# Editing a minibinder against a nuclear transport factor 2 family protein

The target is a nuclear transport factor 2 family protein from the Terrabacteria group.

Target sequence: MIDETMKTLTEELISRGTSYDIDFLKRVYADNLKFVRILPDNTVQILSKQDNIDFFQALKDSGAAPLNTAHTILFADSDGEAGTIVLKRRMSQGSQEQDFLFTITWKKRSENWQIVQEIVAVLSE

Starting binder: SKQEIKNLREAIRLLRKLIKRFKENRDKFIGLDDEEYNEFLKSLERILKRVEKRLKEAEEEAAQ

Folding the sequences together gives this model.
């Protein structure tokens, strides 16, 4: 059974992230965010909160079309204070659409949930 | 459900591949010390164990 809190939080992230809601992204990313992306050639990108904000800001400023929101949640659980979700997305990277595996760790602070860790792998299959 | 089991099996397959990619490419994680790198790897391994546990539970539920 998919945890409803993790599903709701992550689907809001997808919706607002794909429409470049920069203020939302600034709120949901923790200041100490730990973020890794692994490309098909196994190049590794280590990204801070600011790196992620700059990436989405640049897309917004360029007039880029909203990103694809399609996703498949493979696993989600939480204990009400921290949670994890695993999902696949199909998104554009440059001129090609690719499948991505996301693992996202959320933590609740007071009444607000923030992302503290994200690991993204570009799938070659 | 059948769909949940299918999704959990896919998650396990992909997480195992990702863990392998992490282990095989340690030298490309420039900017992380060993403790930070190991934190990411441990996180993936914990997630994999939780998915495996959930799959076993889901298979037992489906067998009833």

All structures and binding outcomes here come from computation, not measurement.

## Trial 1: L8->V

How would L8->V change the binder's predicted engagement with the target?

Result: It weakens predicted engagement, and the edit is dropped. In the binder's first helix, L8 rests against target F75, whereas valine only grazes target L74. The shorter side chain probably cannot reach the aromatic ring.

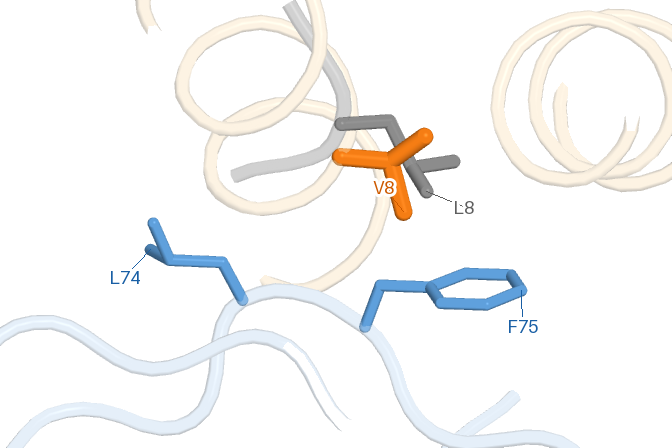
L8->V near target L74 and F75, with the old side chain gray, the new one orange and target residues blue. Throughout, dashed lines are the polar contacts of just the one model drawn; the text follows the consensus of the predictions, so the two can differ.

## Trial 2: K28->L/R50->N

True or false: with K28->L/R50->N, predicted binding falls short of the best design so far.

Result: True, by a wide margin, so neither edit stays. Binder K28 hydrogen-bonds to the target's D41 backbone and touches its N42 and V44; leucine keeps only N42. Binder R50 forms a salt bridge with target D77 and a hydrogen bond to target T84, while asparagine merely brushes target F75. Either loss could matter.

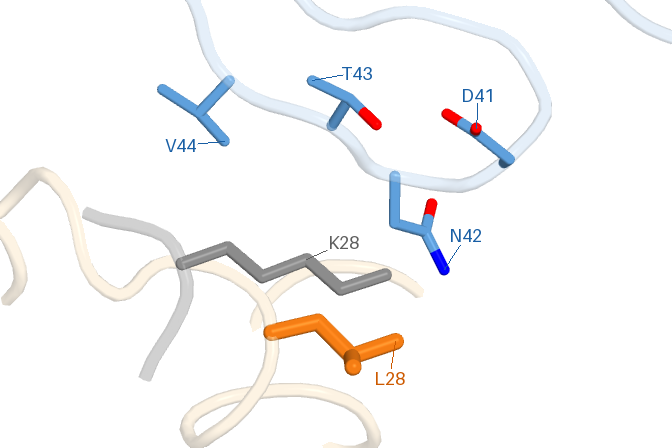
K28->L beside target D41, N42, T43 and V44.

## Trial 3: N25->K/F40->L

True or false: the N25->K/F40->L variant is predicted to bind less tightly than the best design so far.

Result: True, far less tightly in the model, and it is discarded. In the binder's second helix, F40 spans target K34, V36, Q117 and I119; leucine retains only V36 and I119. Lysine at binder position 25 also loosens contact with target N42, so the smaller hydrophobic footprint may be only part of the cause.

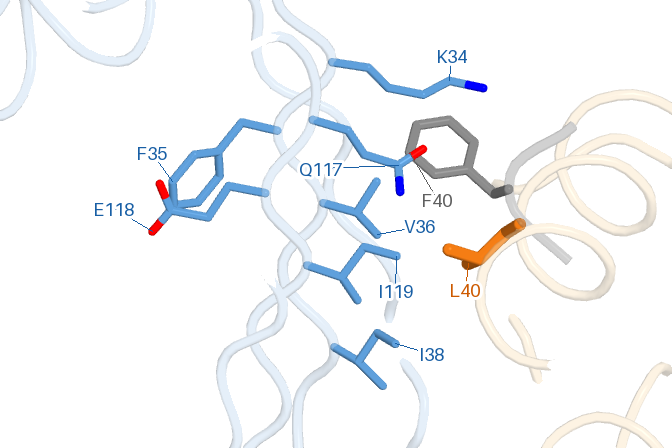
F40->L among target K34, V36, Q117 and I119.

## Trial 4: L14->I/K17->E

How would L14->I/K17->E change predicted engagement?

Result: Computed engagement weakens, and the pair is dropped. Isoleucine preserves binder L14's contacts with target K88, L101 and L123, but binder K17's salt bridge to target E125 disappears. The charge reversal is the likelier cause, though it is not tested alone.

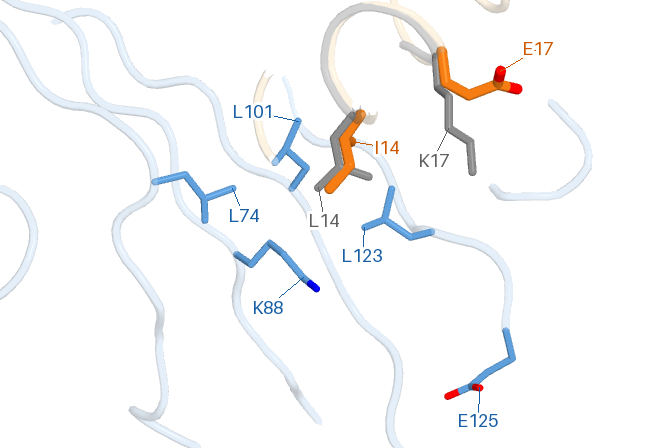
L14->I/K17->E with target K88, L101, L123 and E125.

## Trial 5: V51->L

True or false: with V51->L, the binder is no longer expected to bind as well as the best design so far.

Result: True, expected binding is much poorer, so valine stays. Binder V51 sits against target F75. With leucine, the model gives no reliable binding arrangement, so crowding is only a guess.

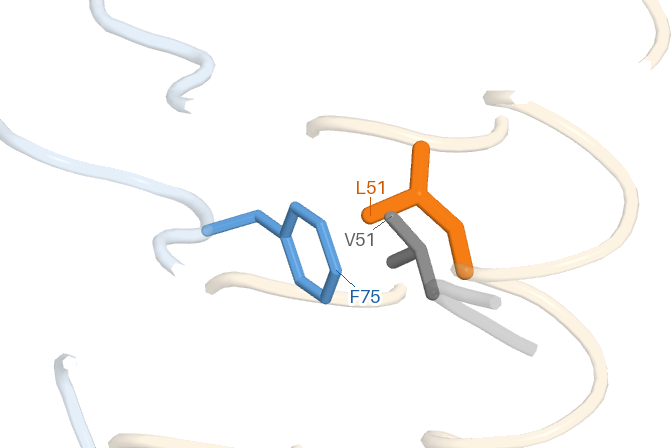
V51->L beside target F75.

## Trial 6: R50->K

True or false: the R50->K variant has weaker modelled binding than the best design so far.

Result: False; it is predicted to bind more tightly and becomes the best design so far. Arginine's links to target D77 and T84 give way to packing against target F75. Lysine may suit this spot by laying its flexible carbon chain against the ring while retaining a positive charge.

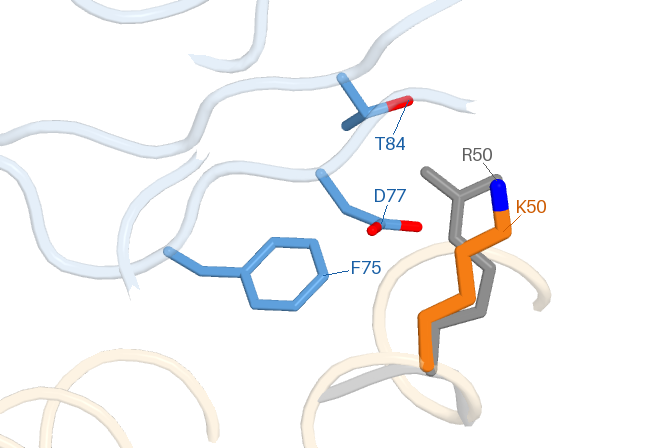
R50->K with target F75, D77 and T84.

## Trial 7: A11->R/K28->E

What would A11->R/K28->E do to predicted engagement?

Result: Predicted engagement drops sharply, and both edits are discarded. Arginine keeps alanine's contact with target L74 and adds a hydrogen bond to its backbone, while glutamate touches target T43 as well as V44. Despite other gains, binder E4, N7 and L8 lose their contacts with target M1, L74 and F75. Bulky arginine may displace the first helix, but the charge reversal could also contribute.

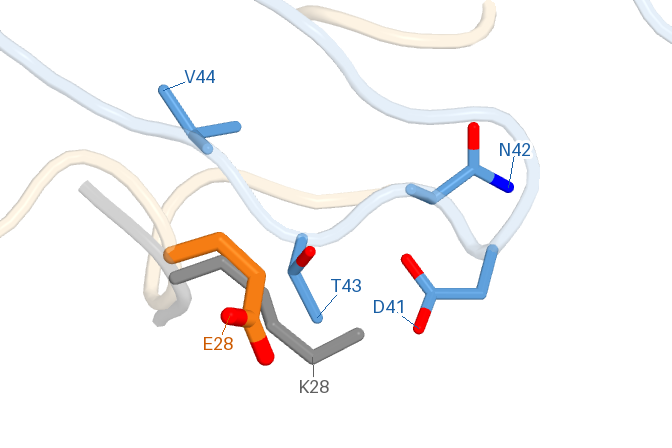
K28->E near target D41, N42, T43 and V44.

## Trial 8: L8->T

True or false: with L8->T, predicted binding falls below that of the best design so far.

Result: True, far below, and leucine stays. Like valine, threonine loses target F75 and only skims target L74. Binder L14, F22 and K28 each lose a contact too. Both replacements suggest that position 8 needs a longer hydrophobic side chain.

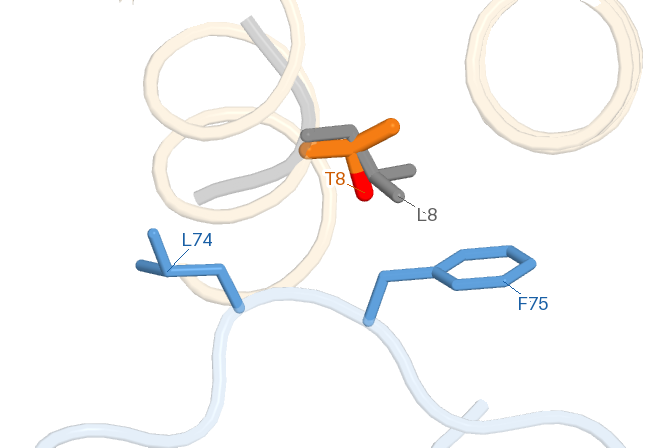
L8->T beside target L74 and F75.

## Trial 9: F29->M/E60->A

True or false: the F29->M/E60->A variant is expected to bind less tightly than the best design so far.

Result: False; predicted binding tightens, and both edits carry forward. Methionine in the binder's loop touches target V44, as phenylalanine does, and position 60 has no steady contact either way. The binder's G31 backbone gains a hydrogen bond to target K34, and binder L18 shifts from target A121 to L101 and I119. Flexible methionine may let the loop resettle, but neither edit can be credited alone.

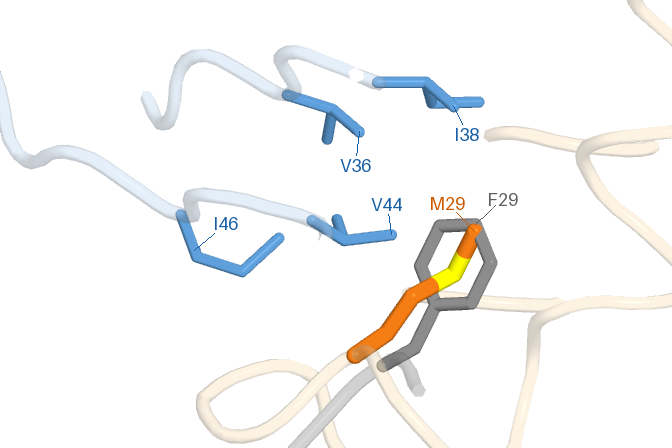
F29->M with target V36, I38, V44 and I46.

## Trial 10: L18->N/M29->S

How would L18->N/M29->S alter modelled engagement?

Result: Modelled engagement is about unchanged, so the pair is not adopted. Asparagine trades binder L18's packing against target L101 and I119 for glancing contacts, while serine still meets target V44. A new backbone hydrogen bond between binder K28 and target V44 may help offset the losses.

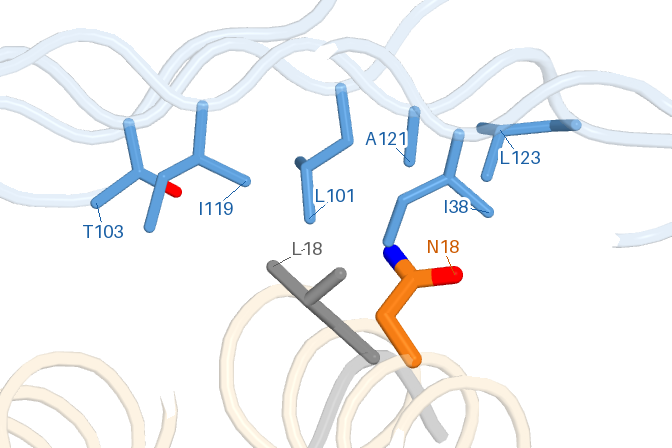
L18->N among target I38, L101, I119, A121 and L123.

## Trial 11: L44->T/I47->T

True or false: with L44->T/I47->T, the binder is predicted to bind less well than the best design so far.

Result: False; predicted binding is similar, and neither edit is kept. Binder position 44 loses target T103 and most contact with I119, while position 47 still meets target T84. Large hydrophobic side chains seem dispensable here. Binder L8 also slips off target F75, so that contact alone may not explain the position 8 results.

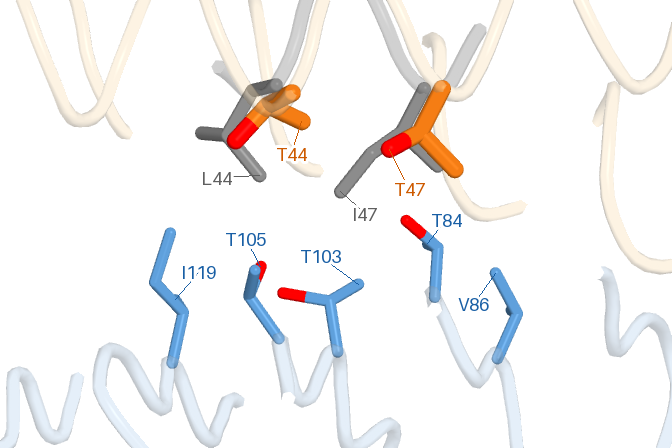
L44->T/I47->T with target T84, V86, T103 and I119.

## Trial 12: L14->D

True or false: the L14->D variant has lower computed affinity than the best design so far.

Result: False; computed affinity is roughly equal, and leucine stays. Aspartate replaces packing against target K88 with a salt bridge and still touches target L101 and L123. The charge pair plausibly repays the cost of placing an acid beside leucines.

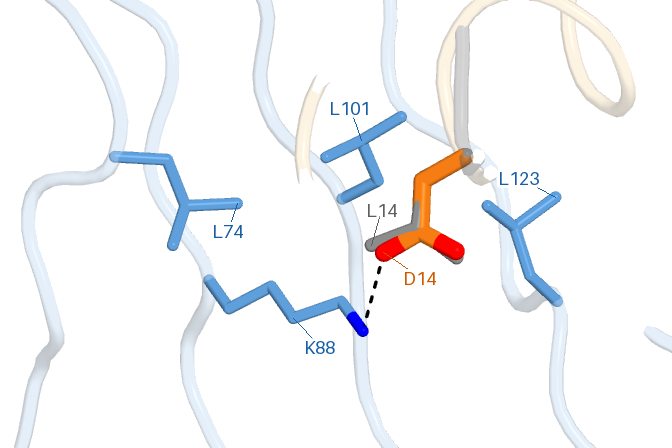
L14->D near target K88, L101 and L123.

## Trial 13: N7->D/D33->S

How would N7->D/D33->S affect predicted engagement?

Result: The prediction is essentially unchanged, and the edits are left behind. Aspartate, similar in shape to asparagine, still lies against target L74. Binder loop position 33 makes no steady contact before or after, which may explain its tolerance.

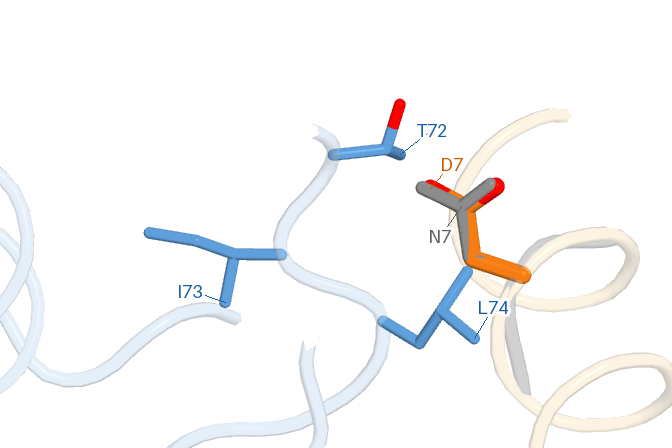
N7->D beside target T72, I73 and L74.

## Trial 14: V51->G

True or false: with V51->G, modelled binding is poorer than for the best design so far.

Result: False; it binds about as well in the model and is not adopted. Glycine gives up most of valine's contact with target F75, but binder I47 now reaches that ring. Given the leucine result, position 51 seems to tolerate losing bulk better than gaining it.

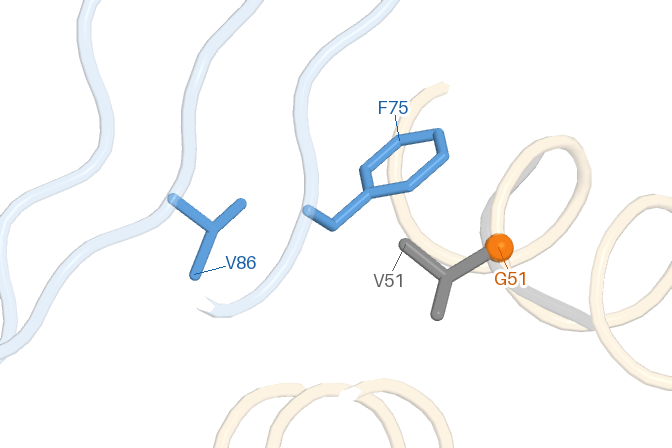
V51->G with target F75 and V86.

## Trial 15: N25->D/E39->L

True or false: the N25->D/E39->L variant is predicted to bind less tightly than the best design so far.

Result: False; predicted binding is tighter, and both edits are kept. Aspartate maintains asparagine's packing against target N42 and adds a hydrogen bond. Binder E39 only brushes target Q117, whereas leucine lies against target K34, presumably along its carbon chain. Either edit, or both, could supply the gain.

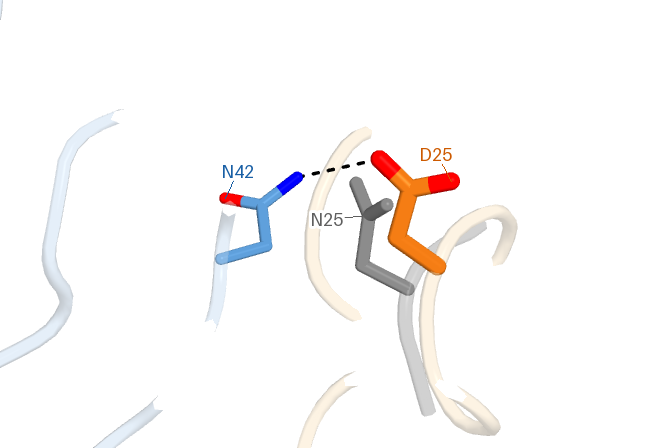
N25->D beside target N42, with the old binder laid onto the new pose.

## Trial 16: E10->A/L32->N

How would E10->A/L32->N change expected engagement?

Result: Expected engagement weakens, so the pair is dropped. Alanine loses binder E10's salt bridge to target K88 and most contact with target L74. Asparagine loses binder L32's hydrophobic contact with target I46. The two costs cannot be separated.

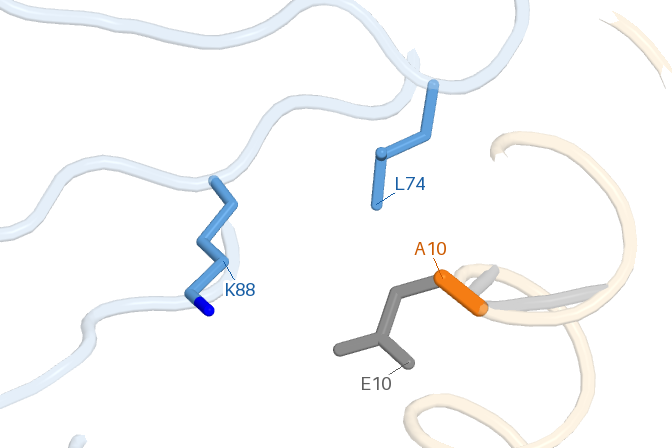
E10->A near target L74 and K88.

## Trial 17: I47->L

True or false: with I47->L, predicted binding falls short of the best design so far.

Result: False; predicted binding is comparable, and isoleucine stays. Leucine keeps target T84 and T103 and adds F75 and V86, but binder K50 loses target F75. The wider reach may simply redistribute packing.

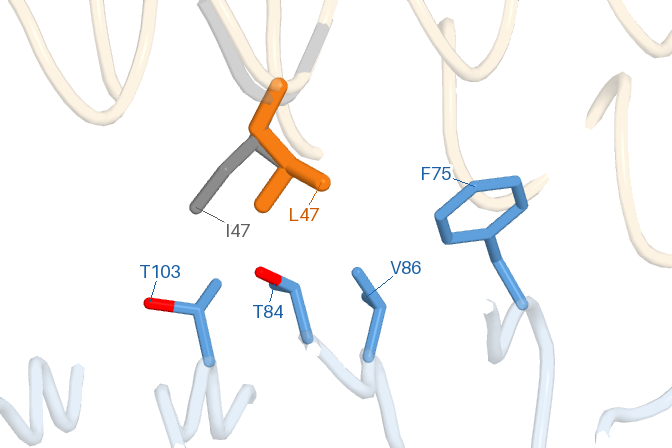
I47->L among target F75, T84, V86 and T103.

## The design with N25->D/F29->M/E39->L/R50->K/E60->A

The overall best design combines the edits of trials 6, 9 and 15. It has a confidently modelled interface and is predicted to bind far better than the starting binder.

Final binder: SKQEIKNLREAIRLLRKLIKRFKEDRDKMIGLDDEEYNLFLKSLERILKKVEKRLKEAEAEAAQ

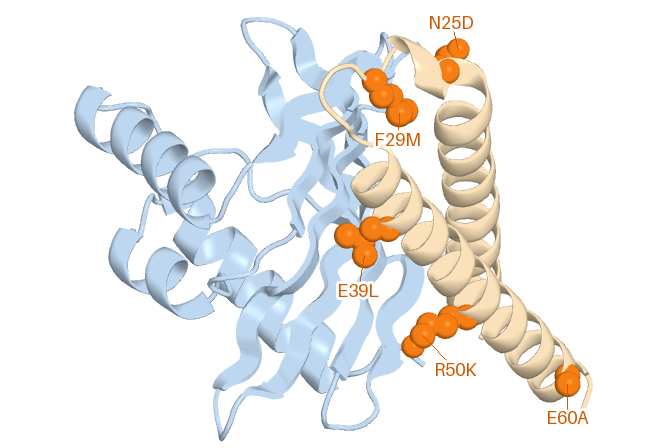
The final complex, with the target pale blue, the binder pale orange and side chains that differ from the start as orange spheres.

## What this target wants from a binder

The predictions favor two helices covering the target's largely hydrophobic strands, supported by polar contacts. The clearest evidence surrounds target F75, where the binder does best with leucine at 8, lysine rather than arginine at 50, and a small residue at 51.

Paired edits give less certain support to binder F40 over target V36 and I119, L32 against target I46, L39 against target K34, and M29 near target V44. They likewise favor binder E10 paired with target K88, and D25 hydrogen-bonded to target N42.

The predictions argue against valine or threonine at binder position 8 and leucine at 51 and, more tentatively, against arginine at 11, glutamate at 17 or replacing K28. Binder positions 7, 14, 18, 44 and 47 tolerate some polar replacements, but added contacts there need not improve predicted binding.